How does an antibody grip a helical surface where greasy side chains sit among charged ones? It has to cover the first kind without leaving the second stripped of water and short of partners. That is the problem posed by this site on a DUF3283 family protein from Aeromonas.

The target: MSHNLALLPSAERQRIELIKQAHLLVWRRRRNEIGREVVVAAIDEVDEEHREWFRQQLNAIRGQA

The starting antibody Fv: VH: EVQLVESGGGLVQPGRSLRLSCTASGFSFEYARMDWVRQAPGKGLEWVAEIRNEPEDYHTEYAESVKGRFTISRDDSKSIVYLQMNSLRTEDTALYYCTRVAKVYLLTGTLYFMSVWGKGTTVTVSS VL: DIQMTQSPSSVSASVGDRVTITCRASQSIGISLNWYQQKPGKAPKLLIYKVDSLRSGVPSRFSGSGSGTDFTLTISSLQPEDFASYFCQQRYTDVATFGGGTKVEME

Structure prediction before any mutation:
Amino acid sequence: MSHNLALLPSAERQRIELIKQAHLLVWRRRRNEIGREVVVAAIDEVDEEHREWFRQQLNAIRGQA
Amino acid sequence: EVQLVESGGGLVQPGRSLRLSCTASGFSFEYARMDWVRQAPGKGLEWVAEIRNEPEDYHTEYAESVKGRFTISRDDSKSIVYLQMNSLRTEDTALYYCTRVAKVYLLTGTLYFMSVWGKGTTVTVSS
Amino acid sequence: DIQMTQSPSSVSASVGDRVTITCRASQSIGISLNWYQQKPGKAPKLLIYKVDSLRSGVPSRFSGSGSGTDFTLTISSLQPEDFASYFCQQRYTDVATFGGGTKVEME
Repeated sequence: MSHNLALLPSAERQRIELIKQAHLLVWRRRRNEIGREVVVAAIDEVDEEHREWFRQQLNAIRGQA
Repeated sequence: EVQLVESGGGLVQPGRSLRLSCTASGFSFEYARMDWVRQAPGKGLEWVAEIRNEPEDYHTEYAESVKGRFTISRDDSKSIVYLQMNSLRTEDTALYYCTRVAKVYLLTGTLYFMSVWGKGTTVTVSS
Repeated sequence: DIQMTQSPSSVSASVGDRVTITCRASQSIGISLNWYQQKPGKAPKLLIYKVDSLRSGVPSRFSGSGSGTDFTLTISSLQPEDFASYFCQQRYTDVATFGGGTKVEME
């Protein structure tokens, strides 16, 4: 994962960054540091082609212990 | 599909007032921070003001050059952000952009950026 | 306020050239540095956030680097659509600050 991300297709680069964000969002939600409105705003920033996939990642991560 | 549309610009004399509006659509406006950025003719970008959302108590920040003269506000029910500009000076002449501010989380903090920009509305302050 | 010093103020370049733009902060801003592109007659748009994260749709020829006070935007092989002005921005403090801009123009 430490290879040059600039060489990946744009869609793959964005999904890698979105997974990192999904983990951080769920982690902060579990710690009561952010409200649901923050997660909604984050989803709003995702391009249409990745938005539903991003929601699915958030839900999957939330289901993990 | 995300749009920001500024209005309310015009020609005014120094010392007068003007109110800009920015109408937002295509996102959950009530959860976004909103900024104004201006650009004088042939010049660079200058941040003007920011208003945060309701969970952040609608906190505001201003550039030193406009503090005390400009007031940023918002109406979440209409999805509009305003910039009230009082005691206008010739150096306030600029194209005024409305921007949506987004964030990403870091392990130990938050990073903000202006993710969406409007086309701007022109304010000319001249005798 | 944190002053952002951007250089050069302009550069003349040809298609295919490597272009490097630097941005220096008056104090450490960690990685709270963004880059915006503005084409003539258009609104700015976000190019890079968090020093090195490309916005969706930004070509891989754009890259960013740096931390602390010294930051670089690189265009590895300039294309016709890259002739524009580029602005760095700090958001480390609640008072955002832009650099003075760099105009990239055709030689």

HC and LC mark the antibody's heavy and light chains, each numbered sequentially, and residues without a chain label belong to the target. Every structure and binding effect here comes from computation, not measurement. Each step is compared with the parent sequence, the best design so far, which only an improvement replaces.

Q: Is the variant with HC serine 28 to threonine and HC lysine 103 to phenylalanine predicted to be better, worse or tied?

A: Better, and both changes carry forward. The start has no reliable binding geometry, but now HC Thr28 rests on Val40 and hydrogen bonds to Asp44 through both backbone and side chain, while HC Phe103 covers Val38 and Ala42. A ring plausibly suits that nonpolar patch better than a charge, though neither change can claim the credit alone.

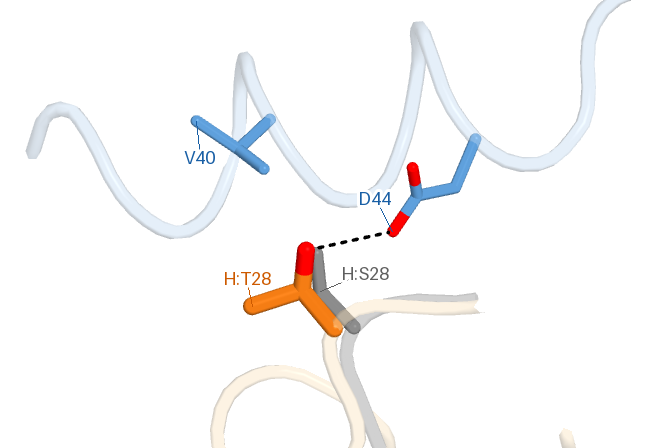
HC serine 28 to threonine beside Val40 and Asp44, with the old side chain gray, the new one orange and target residues blue. Throughout, dashed lines are the polar contacts of just the one model drawn; only those that persist from model to model count as bonds in the text.

Q: If I introduce HC serine 115 to aspartate and LC arginine 55 to glutamate, does predicted binding go down?

A: Yes, it drops sharply. In the parent sequence, Glu45 takes a hydrogen bond from HC Ser115 and a salt bridge from LC Arg55. The variant cannot be placed with confidence, probably because both partners now repel that glutamate.

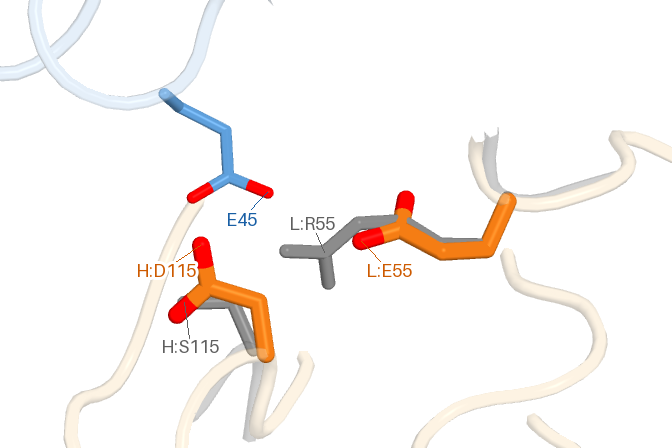
HC serine 115 to aspartate and LC arginine 55 to glutamate, overlaid on the parent's pose near Glu45.

Q: Does HC phenylalanine 27 to isoleucine with HC phenylalanine 103 to methionine improve predicted binding?

A: No, it is a large regression, with no dependable pose. HC Phe27 only grazes Asp44, whereas HC Phe103 lies against Val38 and Ala42. Losing the latter ring looks costlier, but the pair cannot be separated.

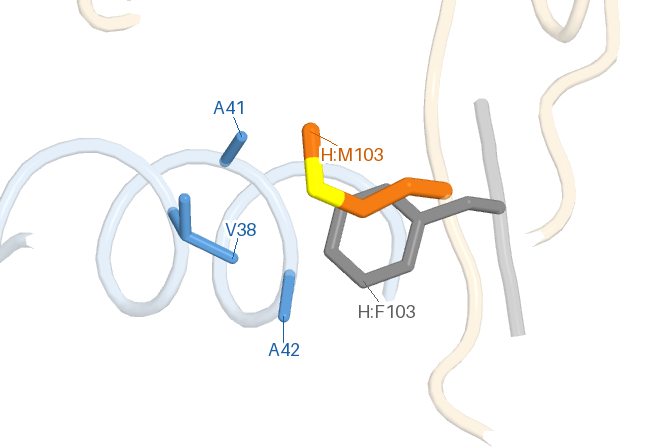
HC phenylalanine 103 to methionine, with Val38, Ala41 and Ala42.

Q: What's the predicted outcome of HC tyrosine 105 to phenylalanine?

A: An improvement, and it is kept. This CDR-H3 residue retains its backbone hydrogen bond to Gln21 and its packing against Leu24, Leu25, Arg28 and Ile34. It adds Val38, while HC Phe103 gains Ala41. Shedding the hydroxyl likely helps the ring settle into mostly nonpolar surroundings.

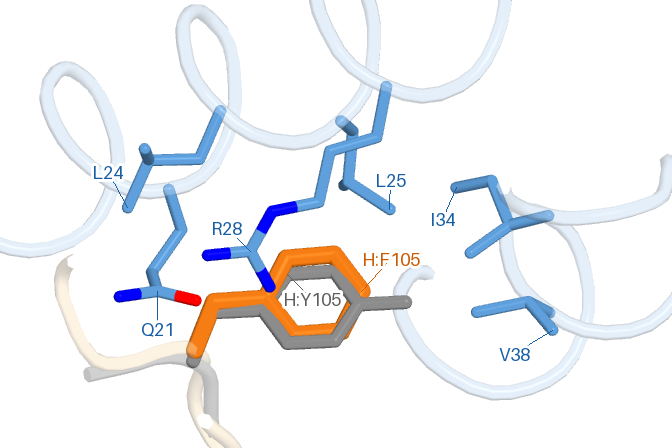
HC tyrosine 105 to phenylalanine among Gln21, Leu24, Leu25, Arg28, Ile34 and Val38.

Q: In what direction, if any, would LC tyrosine 49 to tryptophan with LC arginine 55 to aspartate move modelled binding?

A: Steeply downward, leaving no convincing complex. LC Tyr49, in the framework, merely brushes Glu17. The likelier culprit is an acid again replacing the salt bridge to Glu45, although tryptophan's bulk may contribute.

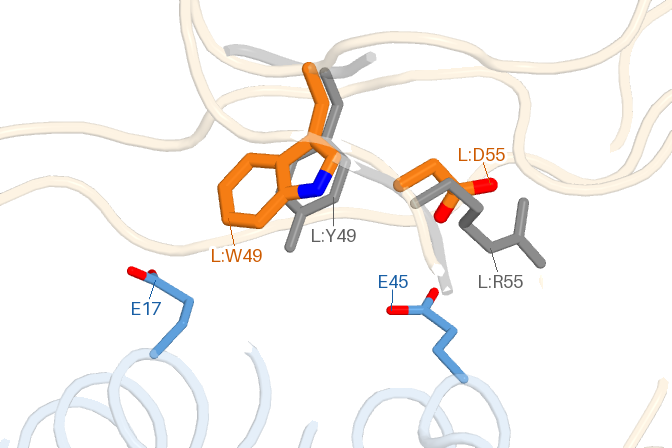
LC tyrosine 49 to tryptophan and LC arginine 55 to aspartate, with Glu17 and Glu45.

Q: Better, worse or tie: what is the prediction for HC phenylalanine 27 to lysine?

A: Worse. Lysine still leans on Asp44 but brings its positive charge near Arg51, suggesting repulsion. HC Thr28 also loses its backbone hydrogen bond to Asp44, and HC Ser115 its bond to Glu45.

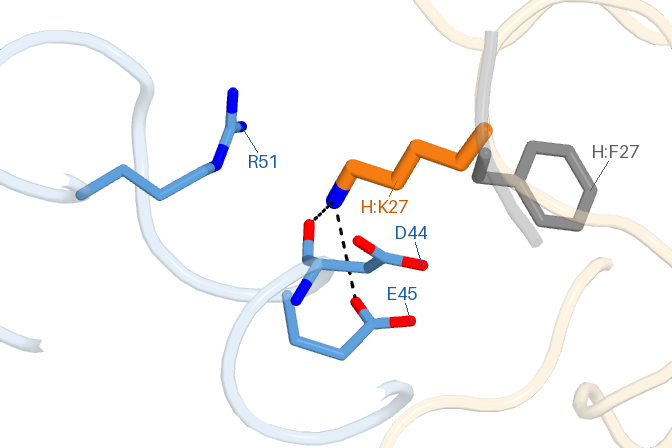
HC phenylalanine 27 to lysine, with Asp44, Glu45 and Arg51.

Q: So if I introduce HC asparagine 53 to serine and LC serine 56 to lysine, does computed binding fall?

A: Yes, it drops. HC position 53 loses a faint contact with Glu37. LC position 56 trades hydrogen bonds to Gln14 and Asp47 for packing against Asp47 and a salt bridge to Glu49. The new charge pair apparently cannot repay those losses.

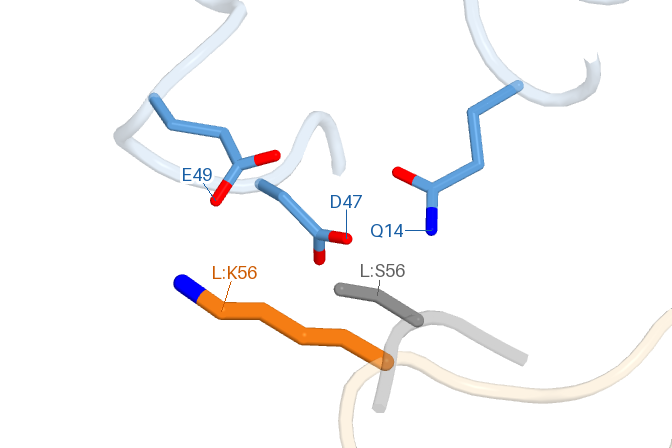
LC serine 56 to lysine, with Gln14, Asp47 and Glu49.

Q: Does HC leucine 106 to valine represent an improvement in predicted binding?

A: No, it is neither better nor worse. Either residue bonds to Arg28 through its backbone, which may explain the tolerance. Neighboring HC Leu107 loses its own backbone bond to Arg28 at no evident cost.

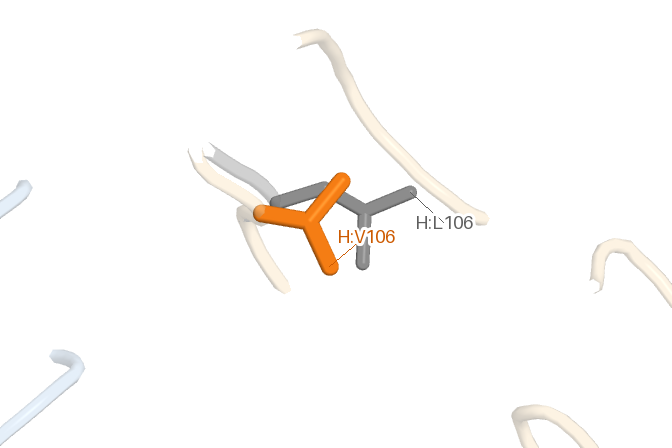
A close view of HC leucine 106 to valine.

Q: What's the computed outcome of HC phenylalanine 27 to proline with HC phenylalanine 113 to valine?

A: A large reduction, and the pose becomes uncertain. One lost ring sits against Asp44 in the parent sequence, and the other hardly reaches Glu45. Proline may also distort CDR-H1 just ahead of HC Thr28.

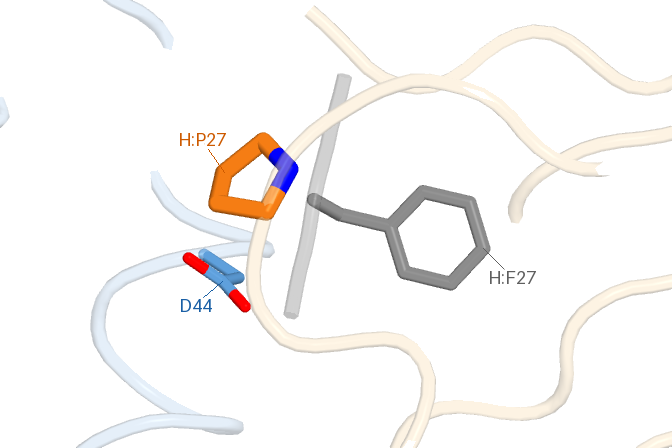
HC phenylalanine 27 to proline, overlaid on the parent's pose near Asp44.

Q: Which way, if any, would HC phenylalanine 113 to histidine move predicted binding?

A: It stays put. Both rings only skim Glu45, so little seems at stake. Meanwhile, Arg28 exchanges a hydrogen bond with the HC Leu107 backbone for one with HC Thr110.

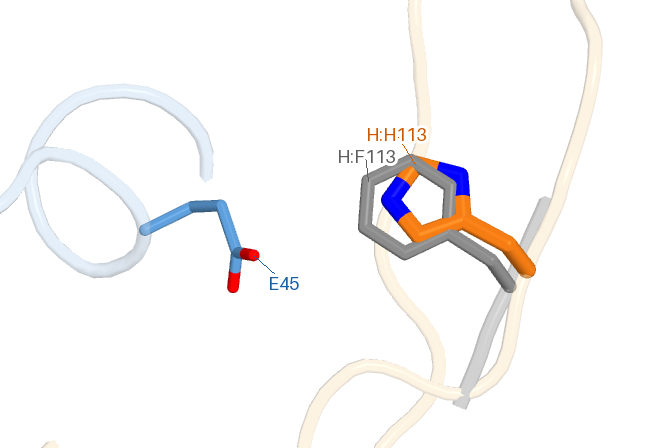
HC phenylalanine 113 to histidine beside Glu45.

Q: Is HC tyrosine 31 to arginine expected to come out better, worse or tied?

A: Far worse. Tyrosine lies against Glu37 and Val40, whereas arginine contacts Val40 and Ala41 and forms a salt bridge with Asp44. HC Thr28 loses its Val40 contact and backbone bond to Asp44, and HC Ser115 lets go of Glu45. Arginine seems to win its bridge by disturbing a more valuable network.

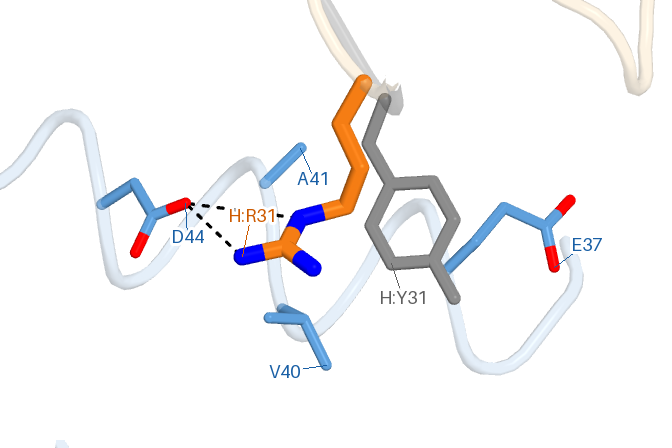
HC tyrosine 31 to arginine, with Glu37, Val40, Ala41 and Asp44.

Q: If I introduce HC serine 115 to aspartate and LC leucine 54 to isoleucine, does modelled binding go down?

A: Yes, a long way, and no trustworthy pose remains. LC Leu54 scarcely meets Arg13, so suspicion falls on the aspartate, which replaces a hydrogen bond partner of Glu45 with a like charge.

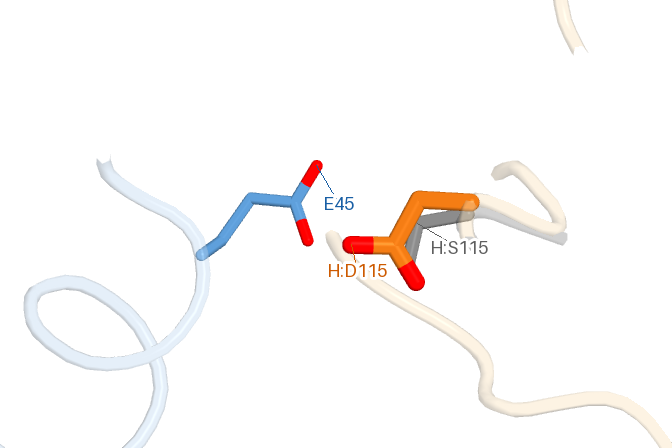
HC serine 115 to aspartate, overlaid on the parent's pose near Glu45.

Q: Does HC leucine 107 to tyrosine improve computed binding?

A: No, it is about the same. The backbone hydrogen bond to Arg28 survives, and the larger side chain finds no new partner.

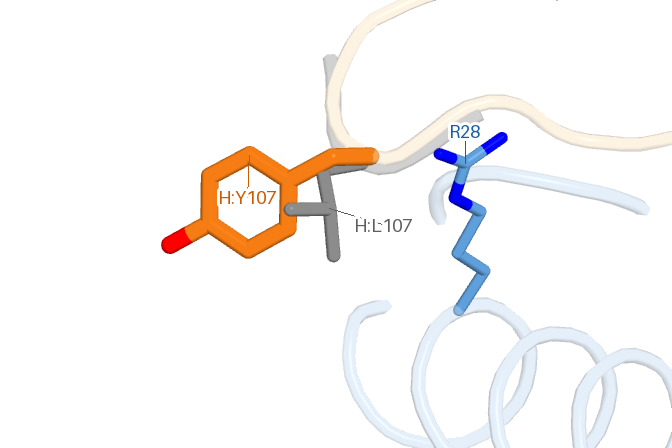
HC leucine 107 to tyrosine beside Arg28.

Q: What's the expected outcome of HC phenylalanine 27 to asparagine with HC leucine 106 to alanine?

A: A large reduction, with no clear docking arrangement. Alanine could in principle keep the backbone bond to Arg28, as valine does, so removing the ring from Asp44 is the likelier cause.

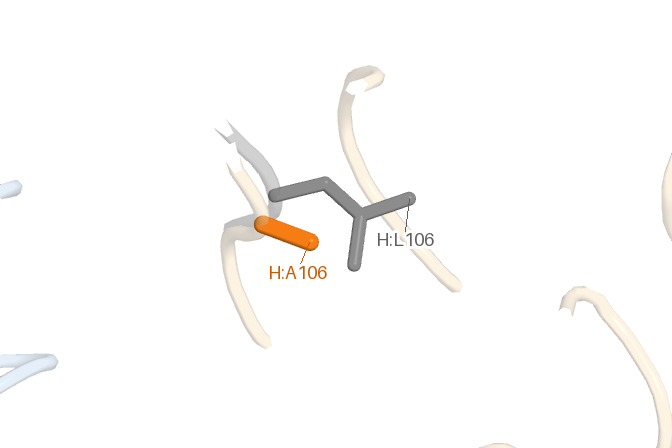
A close view of HC leucine 106 to alanine.

Q: In what direction, if any, would HC phenylalanine 105 to leucine with LC leucine 54 to tyrosine move predicted binding?

A: Upward, and both join the parent sequence. HC Leu105 keeps the Gln21 bond and contacts with Leu24, Leu25 and Arg28, but gives up Ile34 and Val38. LC position 54 now grazes Gln14 instead of Arg13, and LC Arg55 gains a salt bridge to Asp47. That bridge may explain the gain, though neither change is tested alone.

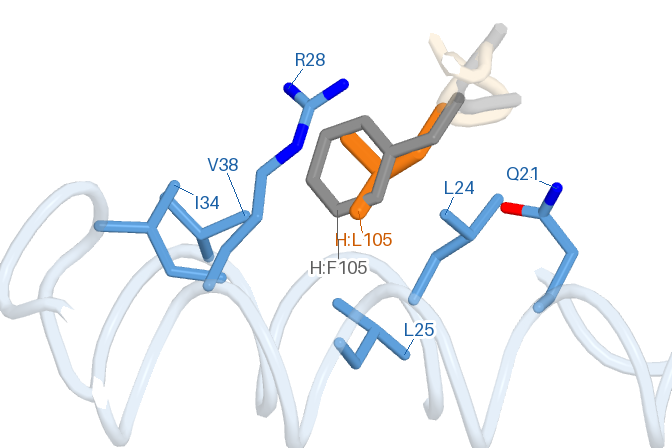
HC phenylalanine 105 to leucine among Gln21, Leu24, Leu25, Arg28, Ile34 and Val38.

Q: Which prediction fits HC tyrosine 31 to arginine with LC arginine 55 to phenylalanine: better, worse or tie?

A: Far worse. HC Arg31 again bridges to Asp44, while HC Thr28 loses Val40 and both hydrogen bonds. LC Phe55 makes no lasting contact, forfeiting the bridges to Glu45 and Asp47. New packing between HC Phe103 and Glu45 evidently falls short of compensating.

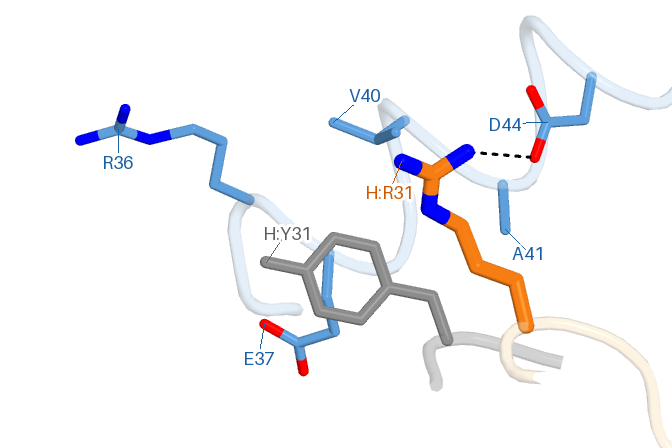
HC tyrosine 31 to arginine, with Arg36, Glu37, Val40, Ala41 and Asp44.

The best design carries HC Thr28, HC Phe103, HC Leu105 and LC Tyr54. It is predicted to bind far better than the start, with moderate confidence in the modelled interface.

Its sequence: VH: EVQLVESGGGLVQPGRSLRLSCTASGFTFEYARMDWVRQAPGKGLEWVAEIRNEPEDYHTEYAESVKGRFTISRDDSKSIVYLQMNSLRTEDTALYYCTRVAFVLLLTGTLYFMSVWGKGTTVTVSS VL: DIQMTQSPSSVSASVGDRVTITCRASQSIGISLNWYQQKPGKAPKLLIYKVDSYRSGVPSRFSGSGSGTDFTLTISSLQPEDFASYFCQQRYTDVATFGGGTKVEME

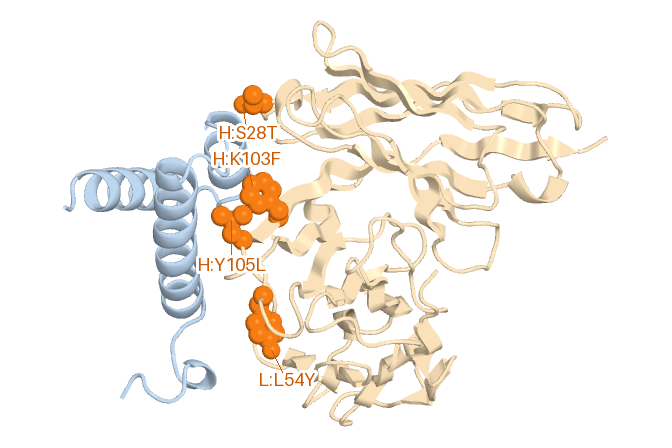
The final complex, with the target pale blue, the antibody pale orange and side chains that differ from the start as orange spheres.

For this target, the predictions favor nonpolar side chains in CDR-H3: phenylalanine at HC 103 over Val38, Ala41 and Ala42, and phenylalanine or leucine at HC 105 against Leu24 and Leu25, the leucine tested only alongside LC Tyr54. In CDR-H1 they favor rings at HC 27 and HC 31, flanking a threonine at HC 28 that bonds to Asp44. The acidic Glu45 and Asp47 are met by HC Arg100 and LC Arg55, with hydrogen bonds from HC Ser115 and LC Ser56. HC 106, HC 107 and HC 113 each tolerate a substitution without benefit.

The predictions argue against acids facing Glu45, and against adding positive charge simply because a carboxylate is near. Variants that gain a salt bridge at the expense of existing hydrogen bonds are all expected to bind less well.